A nanobody against urease subunit gamma

A glutamate projects from a β-strand of urease subunit gamma, offering a binder both a charged side chain and a backbone edge for hydrogen bonding. Nearby helices add histidines and nonpolar surface to the site.

The target sequence is: MQLTPHEQERLLIHVAADVAEKRRARGVKLNHPEVVALITAHILEGARDGRSVGELMSSGRKLIQRDEVMEGIPEMIHDVQVEATFPDGTKLVTVHEPII

The starting nanobody is: EVQLVESGGGLVQPGGSLRLSCAASGFEFDDYWMYWVRQAPGKGLEWVATISYDGSNKYYVDSVKGRFTISRDNAKKSLYLQMNSLRAEDTAVYYCARDFFGPGVIVLGDEFLVYRGQGTLVTVSS

The predicted pose of the binder on its target:
Amino acid sequence: MQLTPHEQERLLIHVAADVAEKRRARGVKLNHPEVVALITAHILEGARDGRSVGELMSSGRKLIQRDEVMEGIPEMIHDVQVEATFPDGTKLVTVHEPII
Amino acid sequence: EVQLVESGGGLVQPGGSLRLSCAASGFEFDDYWMYWVRQAPGKGLEWVATISYDGSNKYYVDSVKGRFTISRDNAKKSLYLQMNSLRAEDTAVYYCARDFFGPGVIVLGDEFLVYRGQGTLVTVSS
Repeated sequence: MQLTPHEQERLLIHVAADVAEKRRARGVKLNHPEVVALITAHILEGARDGRSVGELMSSGRKLIQRDEVMEGIPEMIHDVQVEATFPDGTKLVTVHEPII
Repeated sequence: EVQLVESGGGLVQPGGSLRLSCAASGFEFDDYWMYWVRQAPGKGLEWVATISYDGSNKYYVDSVKGRFTISRDNAKKSLYLQMNSLRAEDTAVYYCARDFFGPGVIVLGDEFLVYRGQGTLVTVSS
């Protein structure tokens, strides 16, 4: 597999997201890096799937519920910004207040 | 250990220019995306600009497009922000920051920005 070093780093984000999802499925409250990984992977995969920036900003706010994360996490995360490659080019996606 | 030191802030009149610098040490500078964020008095952190590890991709918040230019010199391990046509609303403490969660990923919160400097104050006032 011939990935750039930066593509390799992004692959690690997907691995982290897979681990976080398995923990969420078992009822484990997610910590800060687990939440960030889930949101980031959602944006990266949605961009690869050709979903719009607007759609991903909306769906990113529905991904994780307050009762799925450790106390204090929602207040620590105001914005998650991800540079993602869409079929029509590279764009910056911002998810504001991802956990209500 | 990661160290980022901002400089170049000061008092400037509306319409003026400033060039901010950030000296980096303690990590492989050219392996990381770099960012400028700012915090206006009494407000939260606002993302300003992003530059990829090799400088090939640059992104800006809409309010500064056409006025601000982010750049980097990997040989000098330095990040820059050229600010032209400054306005009163640009008054803030400016921080340079390194990515933590991977290339092109930044997370902003009230008090959480893992790798940033002390900041440099820019005041735009007549």

All structures here are modelled, and each effect on binding is a computed judgment of the interface, not a measurement.

The glutamate, target Glu83, meets Trp33 and Tyr59 of the nanobody. The binder's CDR3 loop pairs backbone to backbone with the target strand from His78 to Glu83, while its Phe101, Val105 and Val107 lie against the helices. Each mutant is made from, and compared with, the best design so far, called the template.

The first substitution, Gly109→Ser, replaces a CDR3 glycine that only grazes target Met76 and His78. Predicted affinity rises, and the mutant becomes the template. The serine hydrogen-bonds to target His32 and the Met76 backbone, and binder Asp110 and Glu111 also engage Met76. A small hydroxyl group probably helps anchor this stretch of loop.

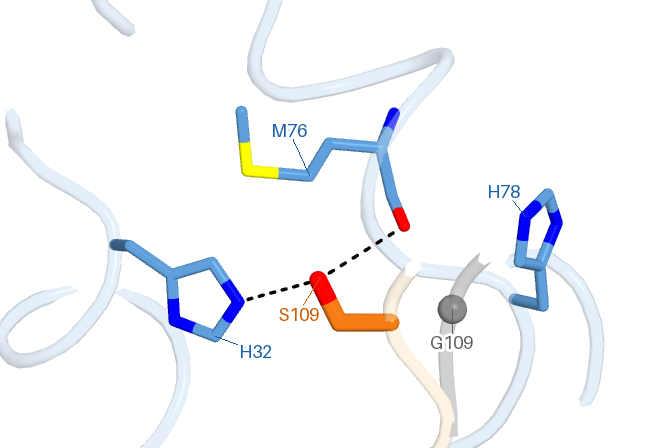
Gly109→Ser beside target His32, Met76 and His78, with the old residue in gray, the new in orange and the target in blue. The close-ups each come from a single predicted structure, whose polar contacts are dashed; the text goes by what most predictions agree on, which may be fewer bonds.

Leu108→Arg/Phe112→Tyr changes a leucine whose backbone pairs with target His78 and Asp79, and a phenylalanine resting on target His32. The predicted loss is large, and the template stands. The model cannot place this mutant reliably, so contacts offer no explanation and neither substitution can be singled out.

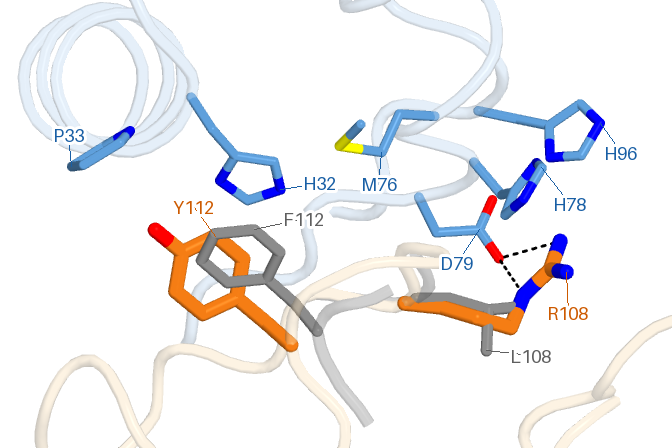
Leu108→Arg/Phe112→Tyr near target His32, His78 and Asp79.

In CDR2, Asn57→Arg replaces a side chain that scarcely reaches target Glu83. Computed binding goes up, and the arginine is kept. It forms a salt bridge with Glu83, a plausible benefit, although CDR3 contacts shift too: Ser109 trades its bond to target Met76 for contact with Ile77, and binder Phe112 leaves target His32.

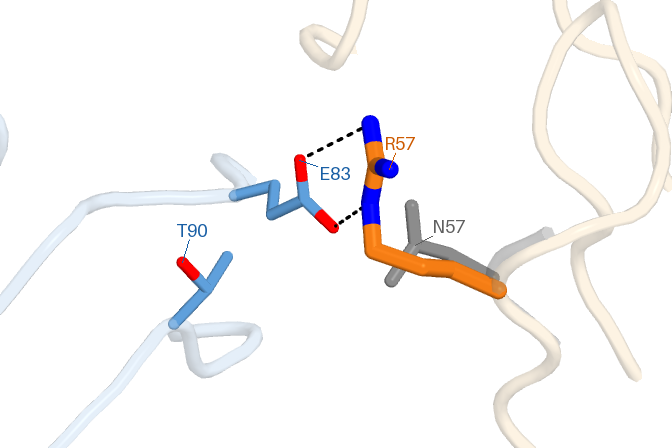
Asn57→Arg with target Glu83 and Thr90.

Trp33→Tyr/Leu108→Ile alters the CDR1 tryptophan lying against target Glu83 and the strand-paired leucine, which by now leans on target Asp79. The result is a predicted gain, and both substitutions enter the template. Tyr33 keeps the ring contact and adds a hydrogen bond to Glu83, while Ile108 touches target His78 as well as Asp79. Binder Phe112 also returns to target His32. The new hydroxyl could be responsible, as could the preference of β-branched isoleucine for an extended backbone.

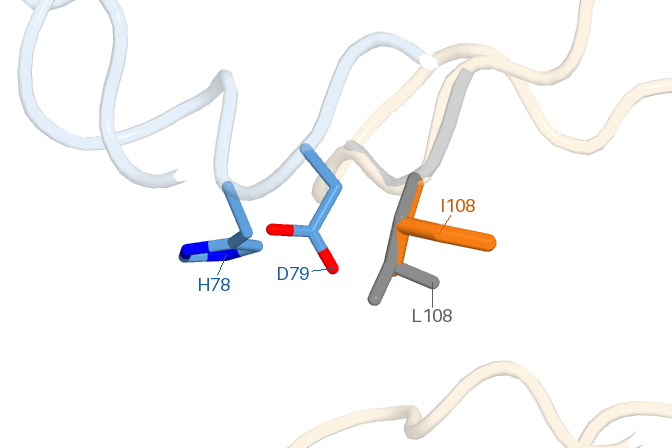
Leu108→Ile with target His78 and Asp79.

Ile106→Val shortens a CDR3 residue that sits against target Gln81 and pairs with its backbone. Predicted affinity hardly moves, so isoleucine stays. Valine preserves both interactions, suggesting that the extra carbon contributes little.

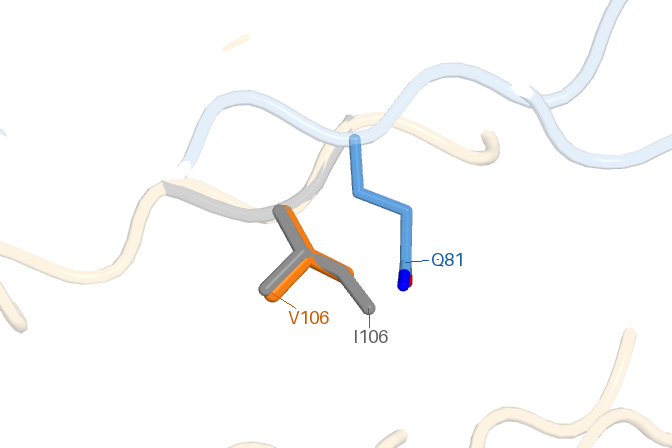
Ile106→Val with target Gln81.

Ile106→Phe puts an aromatic ring at the same position beside target Gln81. By the model, this mutant is more likely to bind, and it becomes the template. The backbone bond survives, but the side chain no longer rests on Gln81, which gains a hydrogen bond from binder framework residue Trp47. The benefit may therefore be indirect.

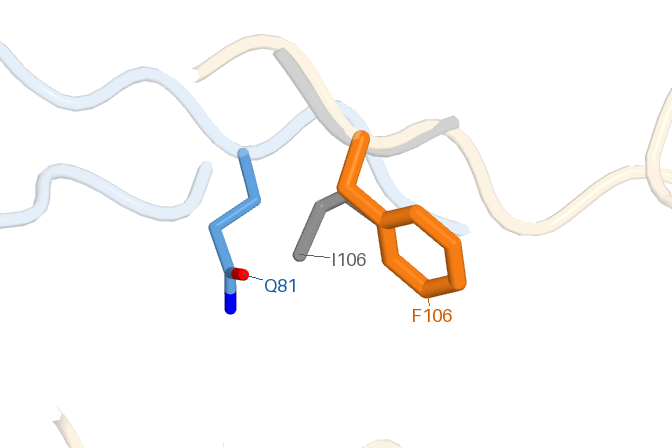
Ile106→Phe with target Gln81.

Tyr35→His/Ser109→Ala changes a CDR1 tyrosine in marginal contact with target Gln81 and the serine bonded to target His32. Computed binding drops sharply, and neither is kept. His35 finds no stable partner, and Ala109 touches target Met76 but gives up His32. The missing hydroxyl is a likely cause, though the histidine may share the blame.

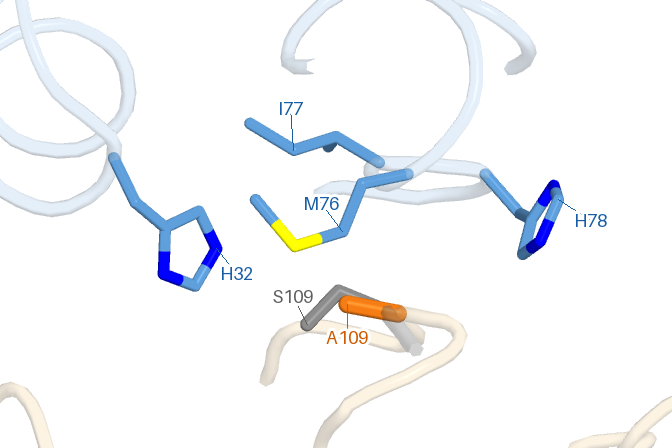
Ser109→Ala with target His32, Met76, Ile77 and His78.

Tyr59→Val/Gly104→Asp involves two partners of target Glu83. The CDR2 tyrosine hydrogen-bonds to it while covering target Lys91 and Leu92, and the CDR3 glycine pairs with its backbone. A large predicted loss leaves the template unchanged. No dependable bound arrangement emerges, so lost aromatic contact and repulsion between the new aspartate and Glu83 are only conjectures.

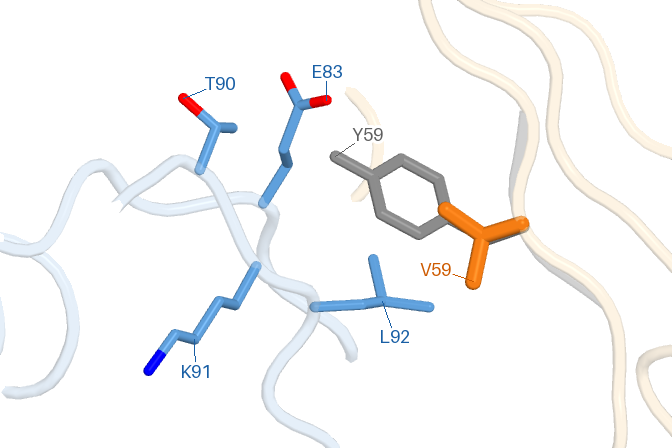
Tyr59→Val, laid onto the earlier design's pose, with target Glu83, Thr90, Lys91 and Leu92.

Tyr53→Lys exchanges a CDR2 ring lying on target His6 for a flexible cation. Computed binding is about the same, and tyrosine is retained. The lysine merely brushes target Glu9, while binder Thr50 gains a hydrogen bond to target Gln81. The ring's contact seems either minor or easily offset.

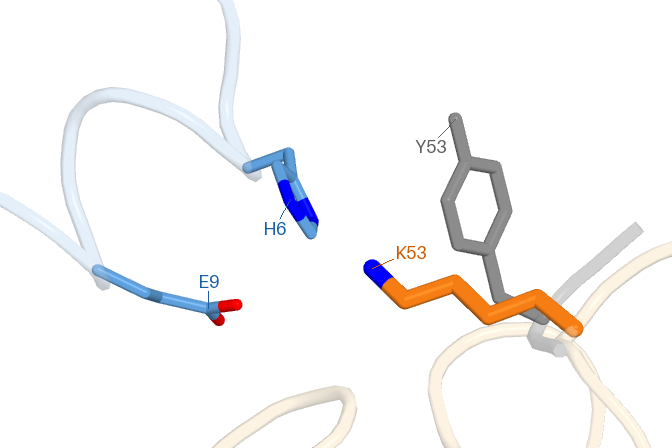
Tyr53→Lys with target His6 and Glu9.

Tyr59→Phe/Ile108→Gln removes the hydroxyl bonded to target Glu83 and the branched side chain nestled against target His78 and Asp79. Predicted affinity falls steeply, and the pair is dropped. Phe59 keeps the ring contacts without the hydrogen bond, whereas Gln108 keeps the backbone pairing without the side-chain packing. Either loss could account for the result.

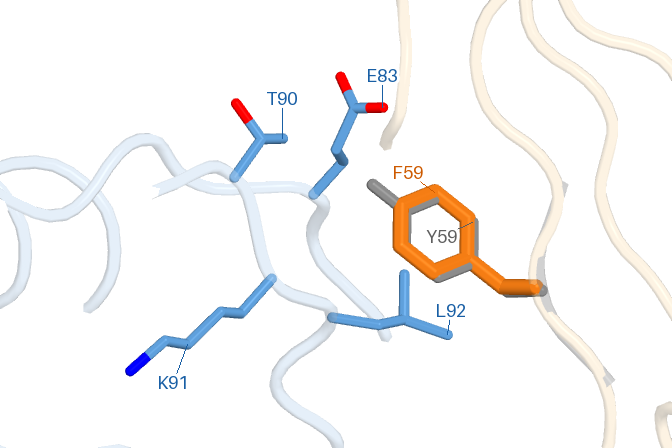
Tyr59→Phe with target Glu83, Thr90, Lys91 and Leu92.

In CDR3, Val105→Ile/Asp110→Asn enlarges a valine touching target Thr40 and neutralizes an aspartate bonded to target His78 and the Met76 backbone. The model finds this mutant less likely to bind, so the template holds. Yet the old contacts persist, Ile105 reaches target Ile13, and Asn110 adds a bond to the backbone of target Glu75. The contacts do not explain the loss, though crowding or the missing charge might.

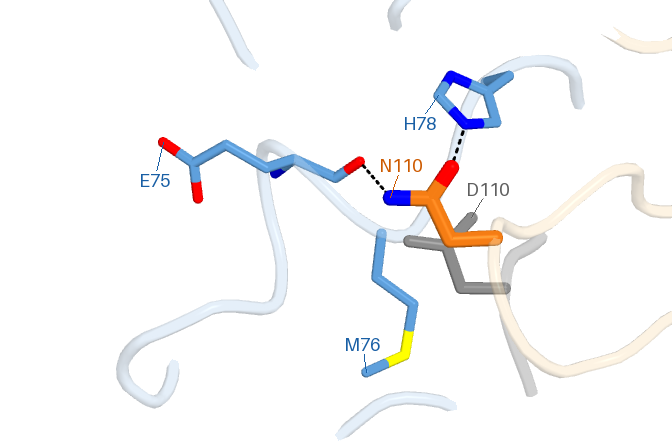
Asp110→Asn with target Glu75, Met76 and His78.

Pro103→Arg replaces a CDR3 proline seated against His6 and Glu9 on a target helix. Computed binding goes down, and proline stays. Arginine only skims these residues and target Arg10. Binder Tyr53 also loses His6, and Trp47 its bond to target Gln81. The compact, rigid proline probably both fits the helix and shapes the loop.

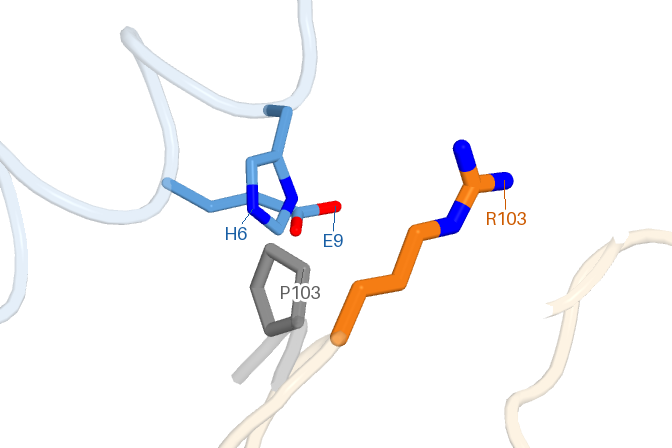
Pro103→Arg with target His6 and Glu9.

Gly104→Tyr adds a bulky side chain where the binder's backbone pairs with target Glu83. This brings a predicted loss and is not carried forward. The pairing remains, and the tyrosine even hydrogen-bonds to target His6 and lies along Arg10. The cost is not evident in the contacts, but the loop may need a conformation that glycine adopts more easily.

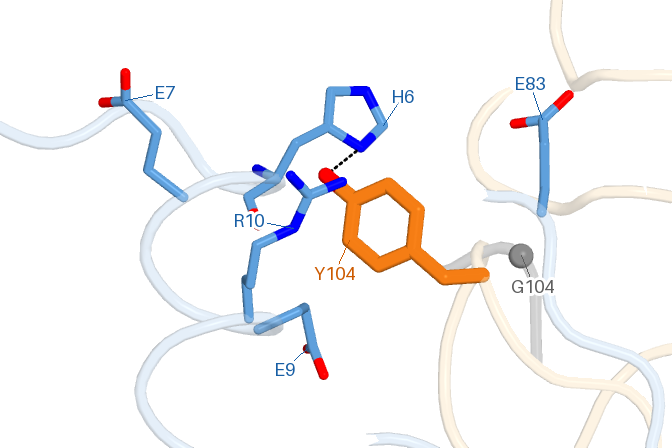
Gly104→Tyr near target His6, Arg10 and Glu83.

Phe106→Val/Ser109→Thr changes the residue paired with target Gln81 and the serine that engages target His32 and Met76. By the model, binding becomes far less likely, and the template is kept. Val106 rests on Gln81, but Thr109 loses His32, and binder Val105 and Val107 lose contact with target Thr40 and Val80, respectively. Valine earlier only matched isoleucine, which phenylalanine surpassed, so it probably explains part of the fall. Threonine's methyl group may also keep its hydroxyl from sitting as serine's does.

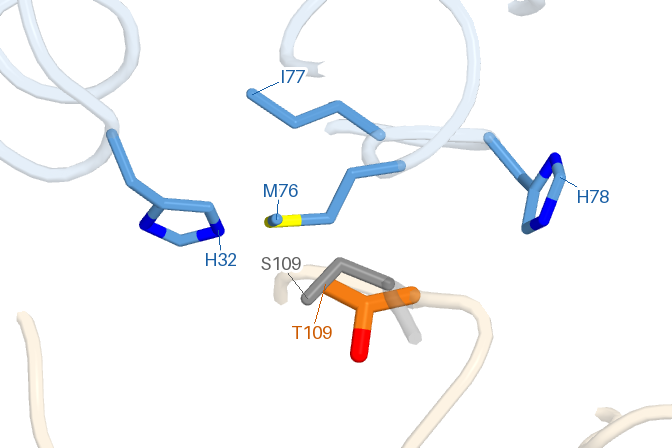
Ser109→Thr with target His32, Met76, Ile77 and His78.

Arg57→Asn restores the original residue in place of the arginine that forms a salt bridge with target Glu83 and touches Thr90. Predicted affinity is essentially level, and arginine remains. Asparagine makes only glancing contact with either residue. The salt bridge thus appears dispensable in this background, perhaps because binder Tyr33 now also bonds to Glu83.

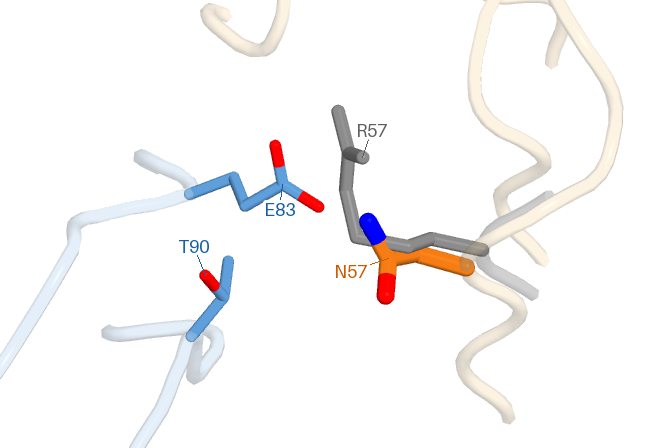
Arg57→Asn with target Glu83 and Thr90.

Ile108→Tyr puts a ring where isoleucine contacts target His78 and Asp79. Predicted affinity falls, and isoleucine is retained. Tyrosine preserves the backbone pairing and the His78 contact but no longer lies against Asp79, suggesting that a compact aliphatic group fits better.

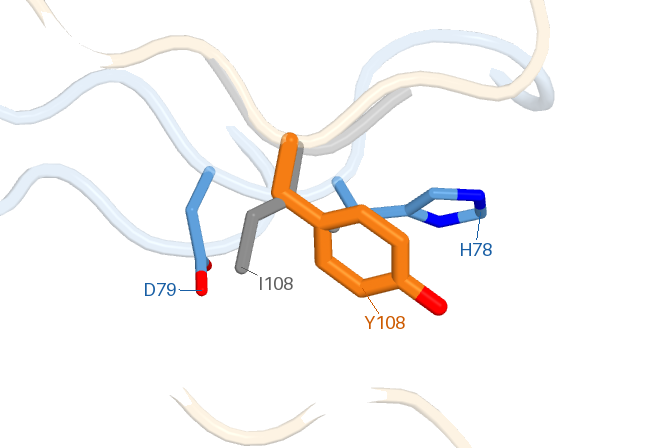
Ile108→Tyr with target His78 and Asp79.

The best design carries Trp33→Tyr/Asn57→Arg/Ile106→Phe/Leu108→Ile/Gly109→Ser. Its interface is modelled with confidence, and its predicted binding is far better than that of the starting nanobody.

Its sequence is: EVQLVESGGGLVQPGGSLRLSCAASGFEFDDYYMYWVRQAPGKGLEWVATISYDGSRKYYVDSVKGRFTISRDNAKKSLYLQMNSLRAEDTAVYYCARDFFGPGVFVISDEFLVYRGQGTLVTVSS

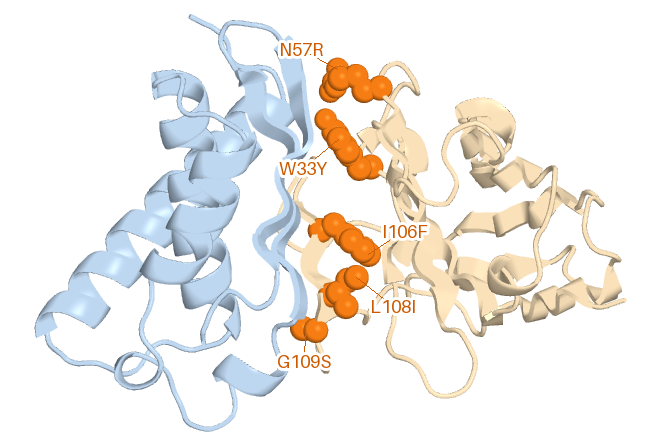
The final complex, with the target pale blue, the binder pale orange and the side chains that differ from the start as orange spheres.

The predictions favor a binder whose CDR3 backbone pairs with the target strand through positions 104, 106 and 108, best filled here by glycine, phenylalanine and isoleucine. Nonpolar Phe101, Pro103, Val105 and Val107 cover the target helices, a small serine at 109 bonds to target His32, and Asp110 bonds to target His78. Around target Glu83, the favored design offers tyrosine hydroxyls from positions 33 and 59, after which arginine at 57 seems optional.

The predictions disfavor arginine at binder position 103 and tyrosine at 104 or 108. Paired substitutions also caution, less directly, against replacing Ser109 or Tyr59, putting a long polar side chain at 108, or enlarging Val105 while neutralizing Asp110. In these models, added contacts alone do not assure a gain, and preserving the fit of the loop appears to matter more.